# Mutating a nanobody against a DUF192 domain-containing protein

Our target was a DUF192 domain-containing protein from unclassified Candidatus Aminicenantes.

Target sequence: MTKELLIKGRNFFFQRGWIFFGLFLLGWASVFFGQAYQNKFIPVFLPDGQKIVAELAVTPGERQRGLMFREELTANEGMLFIFEEDGLYSFWMKNMKFPLDILWLDKNKKIVHIEENVPPCQAEPCPSYTPSLPARYVLELKAGSVKNHSLQLFQQVEFILPRMKETT

Starting nanobody, numbered sequentially along the chain: QVQLQESGGGLVQAGGSLRLSCAASGTTISIYRMGWYRQAPGKERELVAGISTGGSTRYADSVKSRFTISRDNAKNTVYLQMNSLKPEDTAVYYCAAHENTHVGRSYWGQGTQVTVSS

Backbone model:
């Protein structure tokens, strides 16, 4: 088992509450769910210094699903989409249940495009929201976050990407 | 890589028709949401028509009933049939391919000029 804090698969708090039973269930050396699961969430610091716990969307499948079918996103949660190269990454709200604020970040993690209060898609084909400048990351936040944190173009977002774990 | 090339633009009199084509290479369009956009001088680019991977369509209000988007996945091509053209339809028309994901890459053609004379 990796170091205790290298994170559980479920999430930090709901893992913590009952999942030290899960460690109790089994380990070790040996079973490495926790390590892979721990890399699913990272802290992201907004320009005002506030912390967002962001779920990572790295693989094509994770990016394809995004926040679809989720019931809510709290003010301290987000999703960070990570791409292999710079590009014009469009977004849609198909199968979303709540509105979002969306930030496109360039390779230096600066905000280059903002969409506020984007509504769920009511009927296909869904509208596409396209940034005006190339991005490397997309950060989805609870609607109202841009206003609540006074987010503006070209402000710096801070985060450290976890290491990619090689599969056997 | 993915490339989109528009054709079929040109000069046409008001009331006339044009058919735009968008040929894709480097991928198959069957996995993309396709769209036609236009940009007139001094204006923002706007969606004209969109078509989902499943064939559902959406149109700007200004072109409803006059324009028809279609896709031919076997020919890797998207079309915009433009009827009853008006001077207000004068713009550069762009084809776009959007990955059919929550967030995904979009690809754009270079555009084709459509000019509608009165």

Every structure and binding effect here was computed, and none was measured.

## 1. Mutant N100S/H102L/R105Y

We began in the nanobody's CDR3. N100 rested against the target's W92. H102 nestled among target residues including M68, F81 and F91, hydrogen-bonding to E140 and the W92 backbone, while R105 formed a salt bridge with the target's E85.

N100S/H102L/R105Y was predicted to diminish binding, so the starting nanobody remained our working design. The mutant could not be placed reliably on the target. Leucine cannot make histidine's side-chain hydrogen bonds, and tyrosine cannot form a salt bridge, so either loss may have mattered.

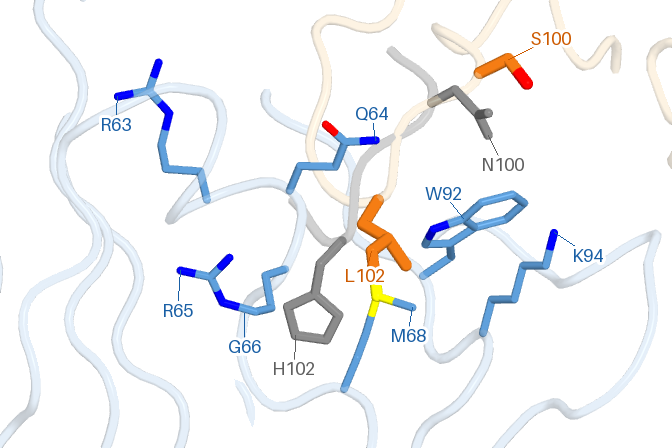
H102L and N100S near the target's Q64, M68 and W92, with old side chains gray, new ones orange and target residues blue. Only one of the repeated predictions is pictured each time, with dashes for its possible hydrogen bonds; a bond that most other predictions lack is treated as absent in the text.

## 2. Mutant R33Y

Over in CDR1, R33 lay against the target's W92 and hydrogen-bonded to its S128. Tyrosine here was predicted to diminish binding, and we kept arginine. The mutant's pose was uncertain, but a rigid ring may be unable to serve both partners as a long, flexible, positively charged side chain can.

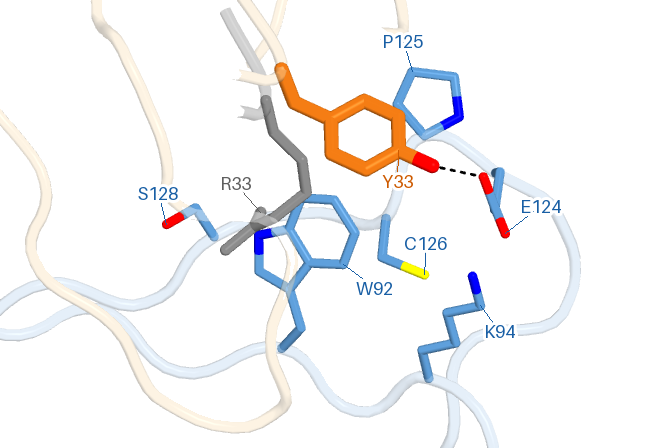
R33Y beside the target's W92 and S128.

## 3. Mutant N100T/S106D

This pair changed N100, the neighbor of the target's W92, and S106, which paired with the target's L88 backbone and hydrogen-bonded to its S90.

Together they were predicted to diminish binding and were dropped. No dependable pose emerged. Aspartate may have brought a charge where a small hydroxyl fitted, though N100T could equally have been responsible.

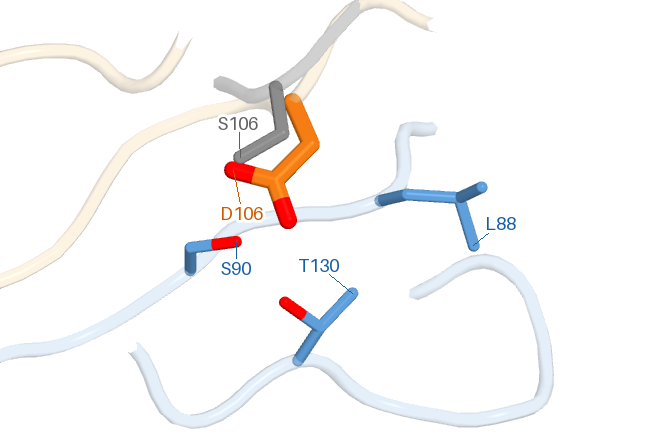
S106D near the target's L88, S90 and T130, with the mutant laid onto the earlier design's pose.

## 4. Mutant T101G

In CDR3, T101 hydrogen-bonded to the target's W92 through its own backbone. T101G was predicted to leave binding about the same, and the working design kept threonine. Glycine made the same bond, which suggests that the side chain was contributing little.

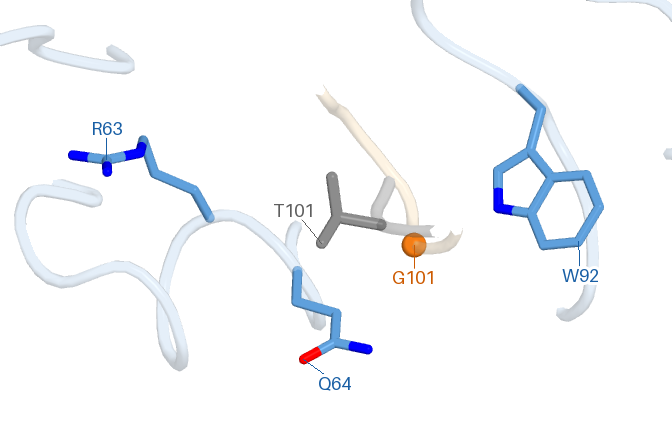
T101G with the target's R63, Q64 and W92.

## 5. Mutant R33E/T57L

Here R33, the partner of the target's W92 and S128, changed along with T57, a CDR2 residue that only grazed the target's P125.

The prediction was diminished binding, and neither mutation stayed. The model was unsure how this mutant sat. Shortening residue 33 and reversing its charge plausibly cost the arginine's contacts, but we cannot rule out T57L.

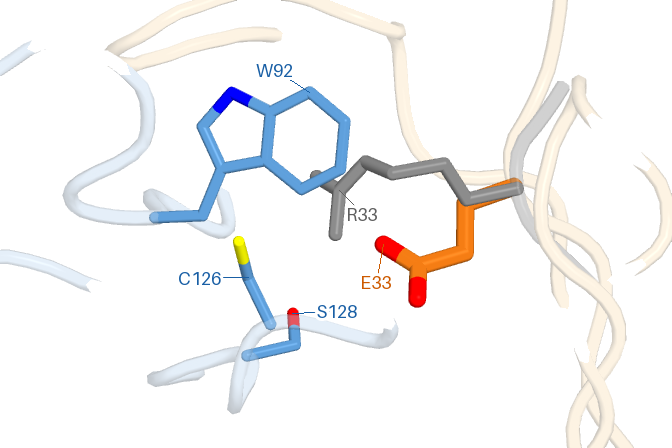
R33E beside the target's W92, C126 and S128.

## 6. Mutant S56E/G104A

S56 in CDR2 brushed the target's E124 and P125, and G104 in CDR3 made a backbone hydrogen bond with the target's S90.

S56E/G104A was predicted to diminish binding, so we set it aside. With no trustworthy pose, we can only suggest causes: the new glutamate may have repelled the target's E124, or alanine may have disturbed the backbone pairing.

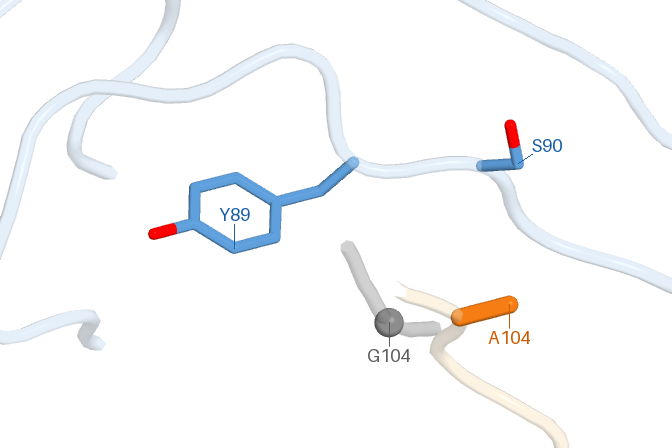
G104A next to the target's Y89 and S90.

## 7. Mutant G104L/S106Y

G104 and S106 both paired with the backbone of a target strand, at S90 and L88 respectively. Enlarging them to leucine and tyrosine was predicted to diminish binding sharply, and the working design stood. The mutant found no convincing placement. Perhaps the combined bulk kept the backbones too far apart to pair.

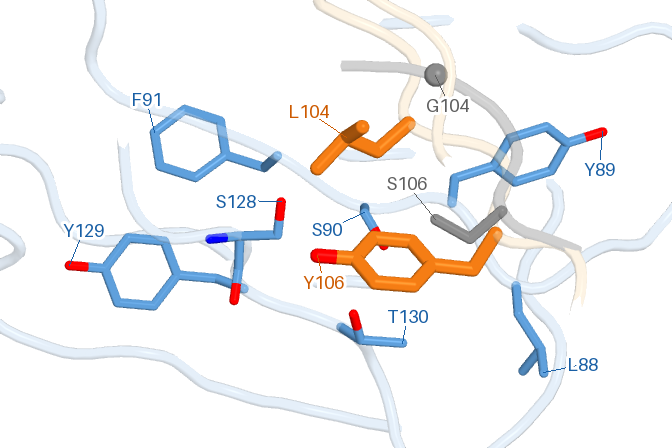
G104L and S106Y along the target's L88, Y89 and S90, with the mutant laid onto the earlier design's pose.

## 8. Mutant R33W/R58E/T101P

R33 and T101 both contacted the target's W92. R58, in CDR2, lay over the target's P125 and P127 and hydrogen-bonded to the backbone of its A123 and P125.

This combination was predicted to diminish binding and was discarded. Its pose was unresolved, leaving several suspects. Both arginines were gone, and proline, which has no backbone NH, could have disrupted the geometry of the bond to the target's W92.

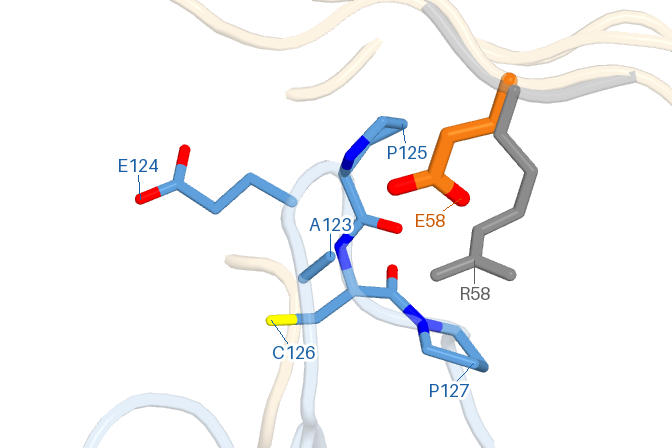
R58E near the target's A123, E124, P125 and P127, with the mutant laid onto the earlier design's pose.

## 9. Mutant S52R

The small CDR2 residue S52 sat against the target's P125. Arginine in its place was predicted to diminish binding, so serine stayed. There was no reliable pose to inspect, but the space beside that proline may be too tight for so long a side chain.

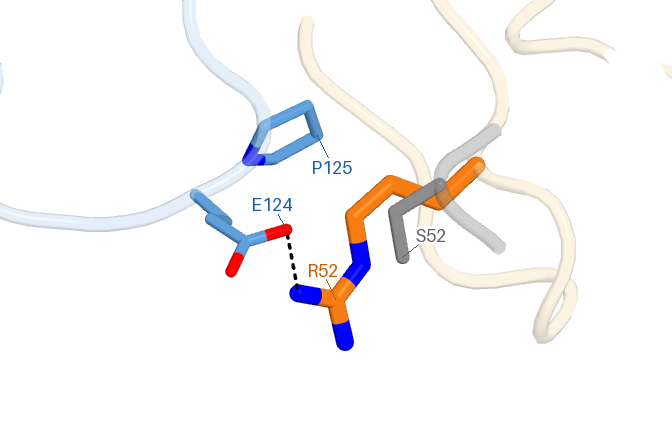
S52R beside the target's E124 and P125.

## 10. Mutant V103M

V103, in CDR3, touched an aromatic cluster formed by the target's F81, F83 and F91. V103M was predicted to boost binding, and this mutant became the working design.

Methionine kept those partners, reached the target's Y89 and V138 too, and gained a backbone hydrogen bond with its R63. A longer, flexible, nonpolar side chain probably filled this hydrophobic pocket more completely than valine.

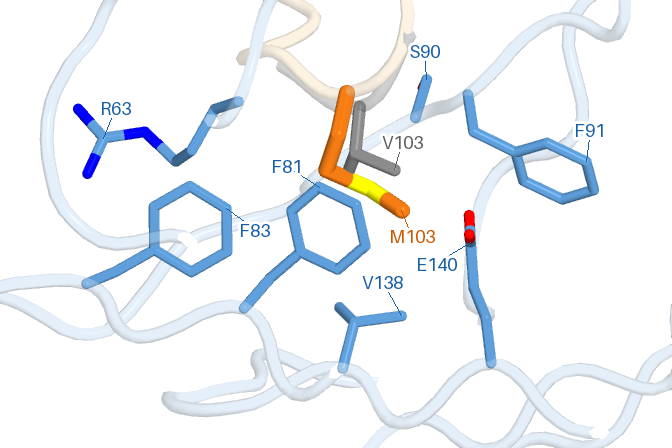
V103M among the target's R63, F81, F83, F91 and V138.

## 11. Mutant S52T/H98F

In that working design, S52 only skimmed the target's E124 and P125, while H98 in CDR3 leaned on its S128. A boost in binding was predicted for S52T/H98F, and we carried both forward.

T52 settled against the target's P125, and F98 covered its S90 as well as S128. Elsewhere, the nanobody's S106 gained a hydrogen bond to the target's L88 backbone, while H102 lost its packing against the target's E140. Modestly larger, less polar side chains may have fitted more snugly, though we cannot divide the credit.

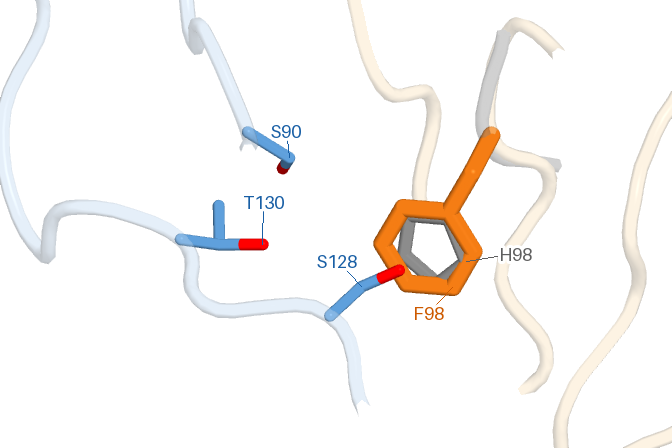
H98F with the target's S90, S128 and T130.

## 12. Mutant R58Q/G104R

R58 touched the target's P125 and hydrogen-bonded to its backbone, while G104 still paired with the target's S90. This double mutant was predicted to diminish binding greatly, and we kept the working design. Its placement was unreliable. A long, charged residue at 104 may have crowded the strand, although R58Q might also have contributed.

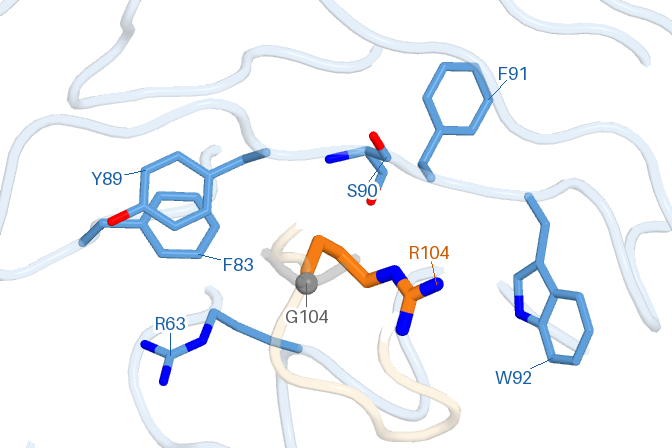
G104R near the target's R63, Y89 and S90, with the mutant laid onto the earlier design's pose.

## 13. Mutant E99Q

E99, in CDR3, had no lasting contact with the target. Neutralizing it to glutamine was predicted to boost binding, and E99Q joined the working design.

Q99 made no lasting contact either, but its neighbors shifted. T101 gained a hydrogen bond to the target's Q64 backbone, and H102 traded packing against the target's Q64 and W92 for M96 and E140. The effect was presumably indirect, through the loop's shape or charge.

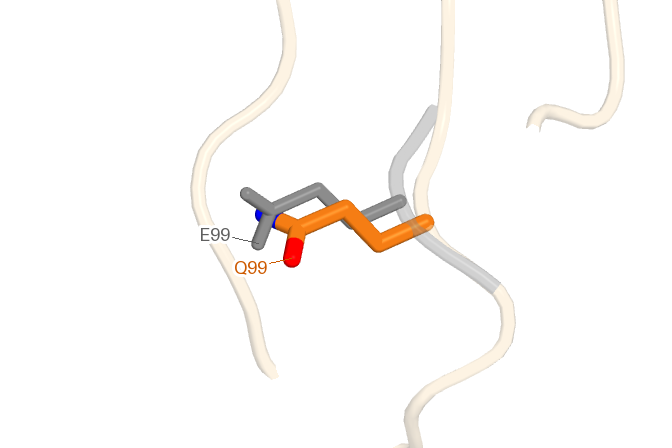
E99Q, with no target residue close enough to be drawn.

## 14. Mutant G104N

Next G104, the backbone partner of the target's S90, was changed on its own. G104N was predicted to diminish binding severely, so the working design kept glycine.

Asparagine preserved the bond to the target's S90. H102 gained contact with the target's M68, and T101 lost its bond to the target's Q64 backbone. These small shifts do not explain so large a drop.

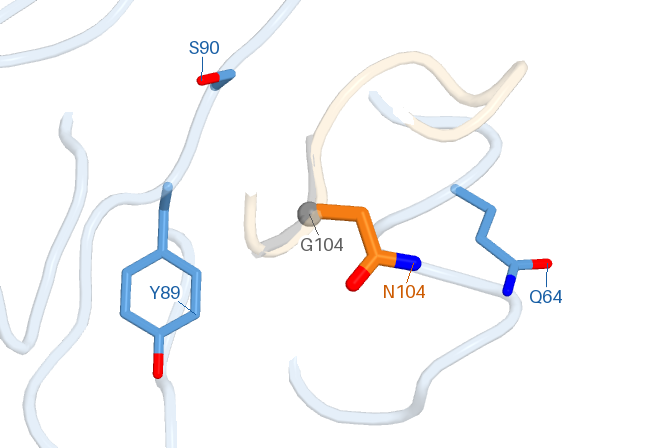
G104N with the target's Q64, Y89 and S90.

## 15. Mutant R58N/T101G/G104N

By now R58 rested on the target's P125 and P127. T101 touched the target's Q64 and hydrogen-bonded to it and to W92, and G104 paired with the target's S90.

Together, R58N/T101G/G104N was predicted to boost binding, and all three entered the working design.

N58 kept contact with the target's P125, and G101 kept the bond to its W92. N104 still paired with the target's S90, but now also touched and hydrogen-bonded to its Q64. H102 picked up the target's M68, and M103 packed against its R63. Removing the threonine side chain may have freed Q64 for asparagine, which would explain why G104N fared so differently alone. R58N came along too, however, so that remains an inference.

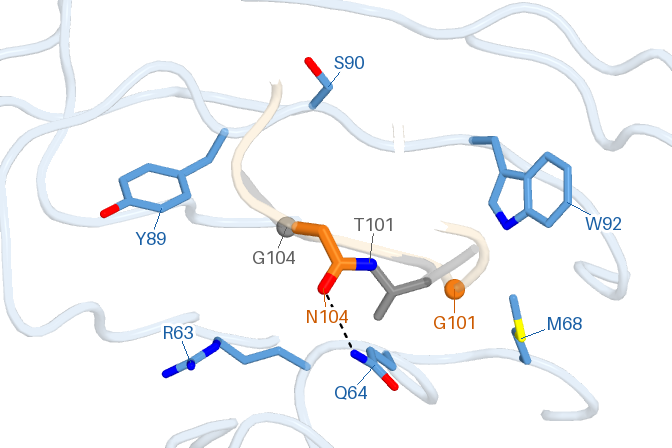
G104N and T101G near the target's Q64, S90 and W92.

## 16. Mutant G54S

G54, in CDR2, made no persistent contact with the target. Binding was predicted to be essentially unchanged by G54S, and we kept glycine. Serine found no partner either, probably because this position lay clear of the interface.

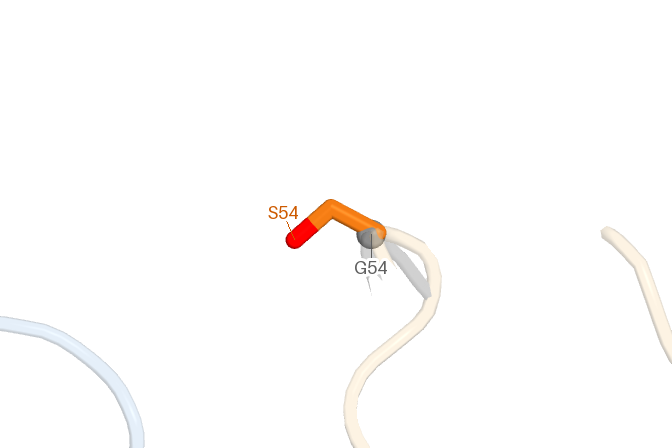
G54S, with the old binder laid onto the new pose and no target residue close enough to be drawn.

## What this target wants from a binder

The best design overall was mutant 15, carrying S52T/R58N/H98F/E99Q/T101G/V103M/G104N. It had a confidently modelled interface and was predicted to bind far better than the starting nanobody.

Final sequence: QVQLQESGGGLVQAGGSLRLSCAASGTTISIYRMGWYRQAPGKERELVAGITTGGSTNYADSVKSRFTISRDNAKNTVYLQMNSLKPEDTAVYYCAAFQNGHMNRSYWGQGTQVTVSS

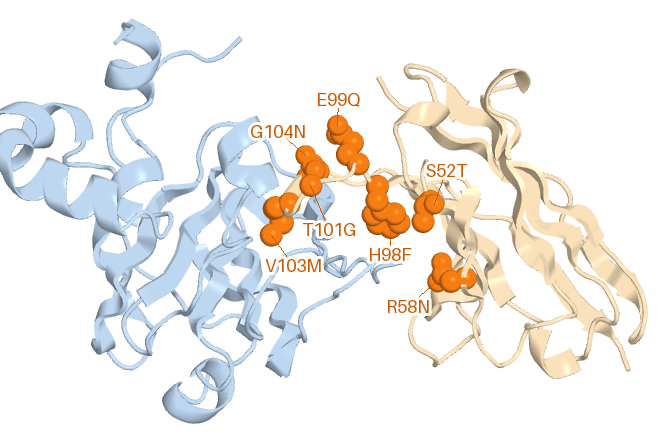
The whole final complex, with the target pale blue, the binder pale orange and side chains that differ from the start as orange spheres.

The predictions favor a CDR3 that pairs its backbone with the target's L88, S90 and W92 and fills the aromatic pocket with a long, nonpolar residue, M103. Around that core they favor keeping H102 to hydrogen-bond with the target's E140, R105 to bridge to its E85, and a small hydroxyl at 106, although these were only changed in combinations. They also favor neutral Q99, and aromatic F98 together with compact T52. Outside CDR3, R33 suited the target's W92 and S128, and framework W108 rested on its L88 and T130.

The predictions argue against arginine at 52, replacing R33, and combined bulk at 104 and 106. Above all, treat position 104 with care: they favor glycine there, unless asparagine comes with G101 and N58.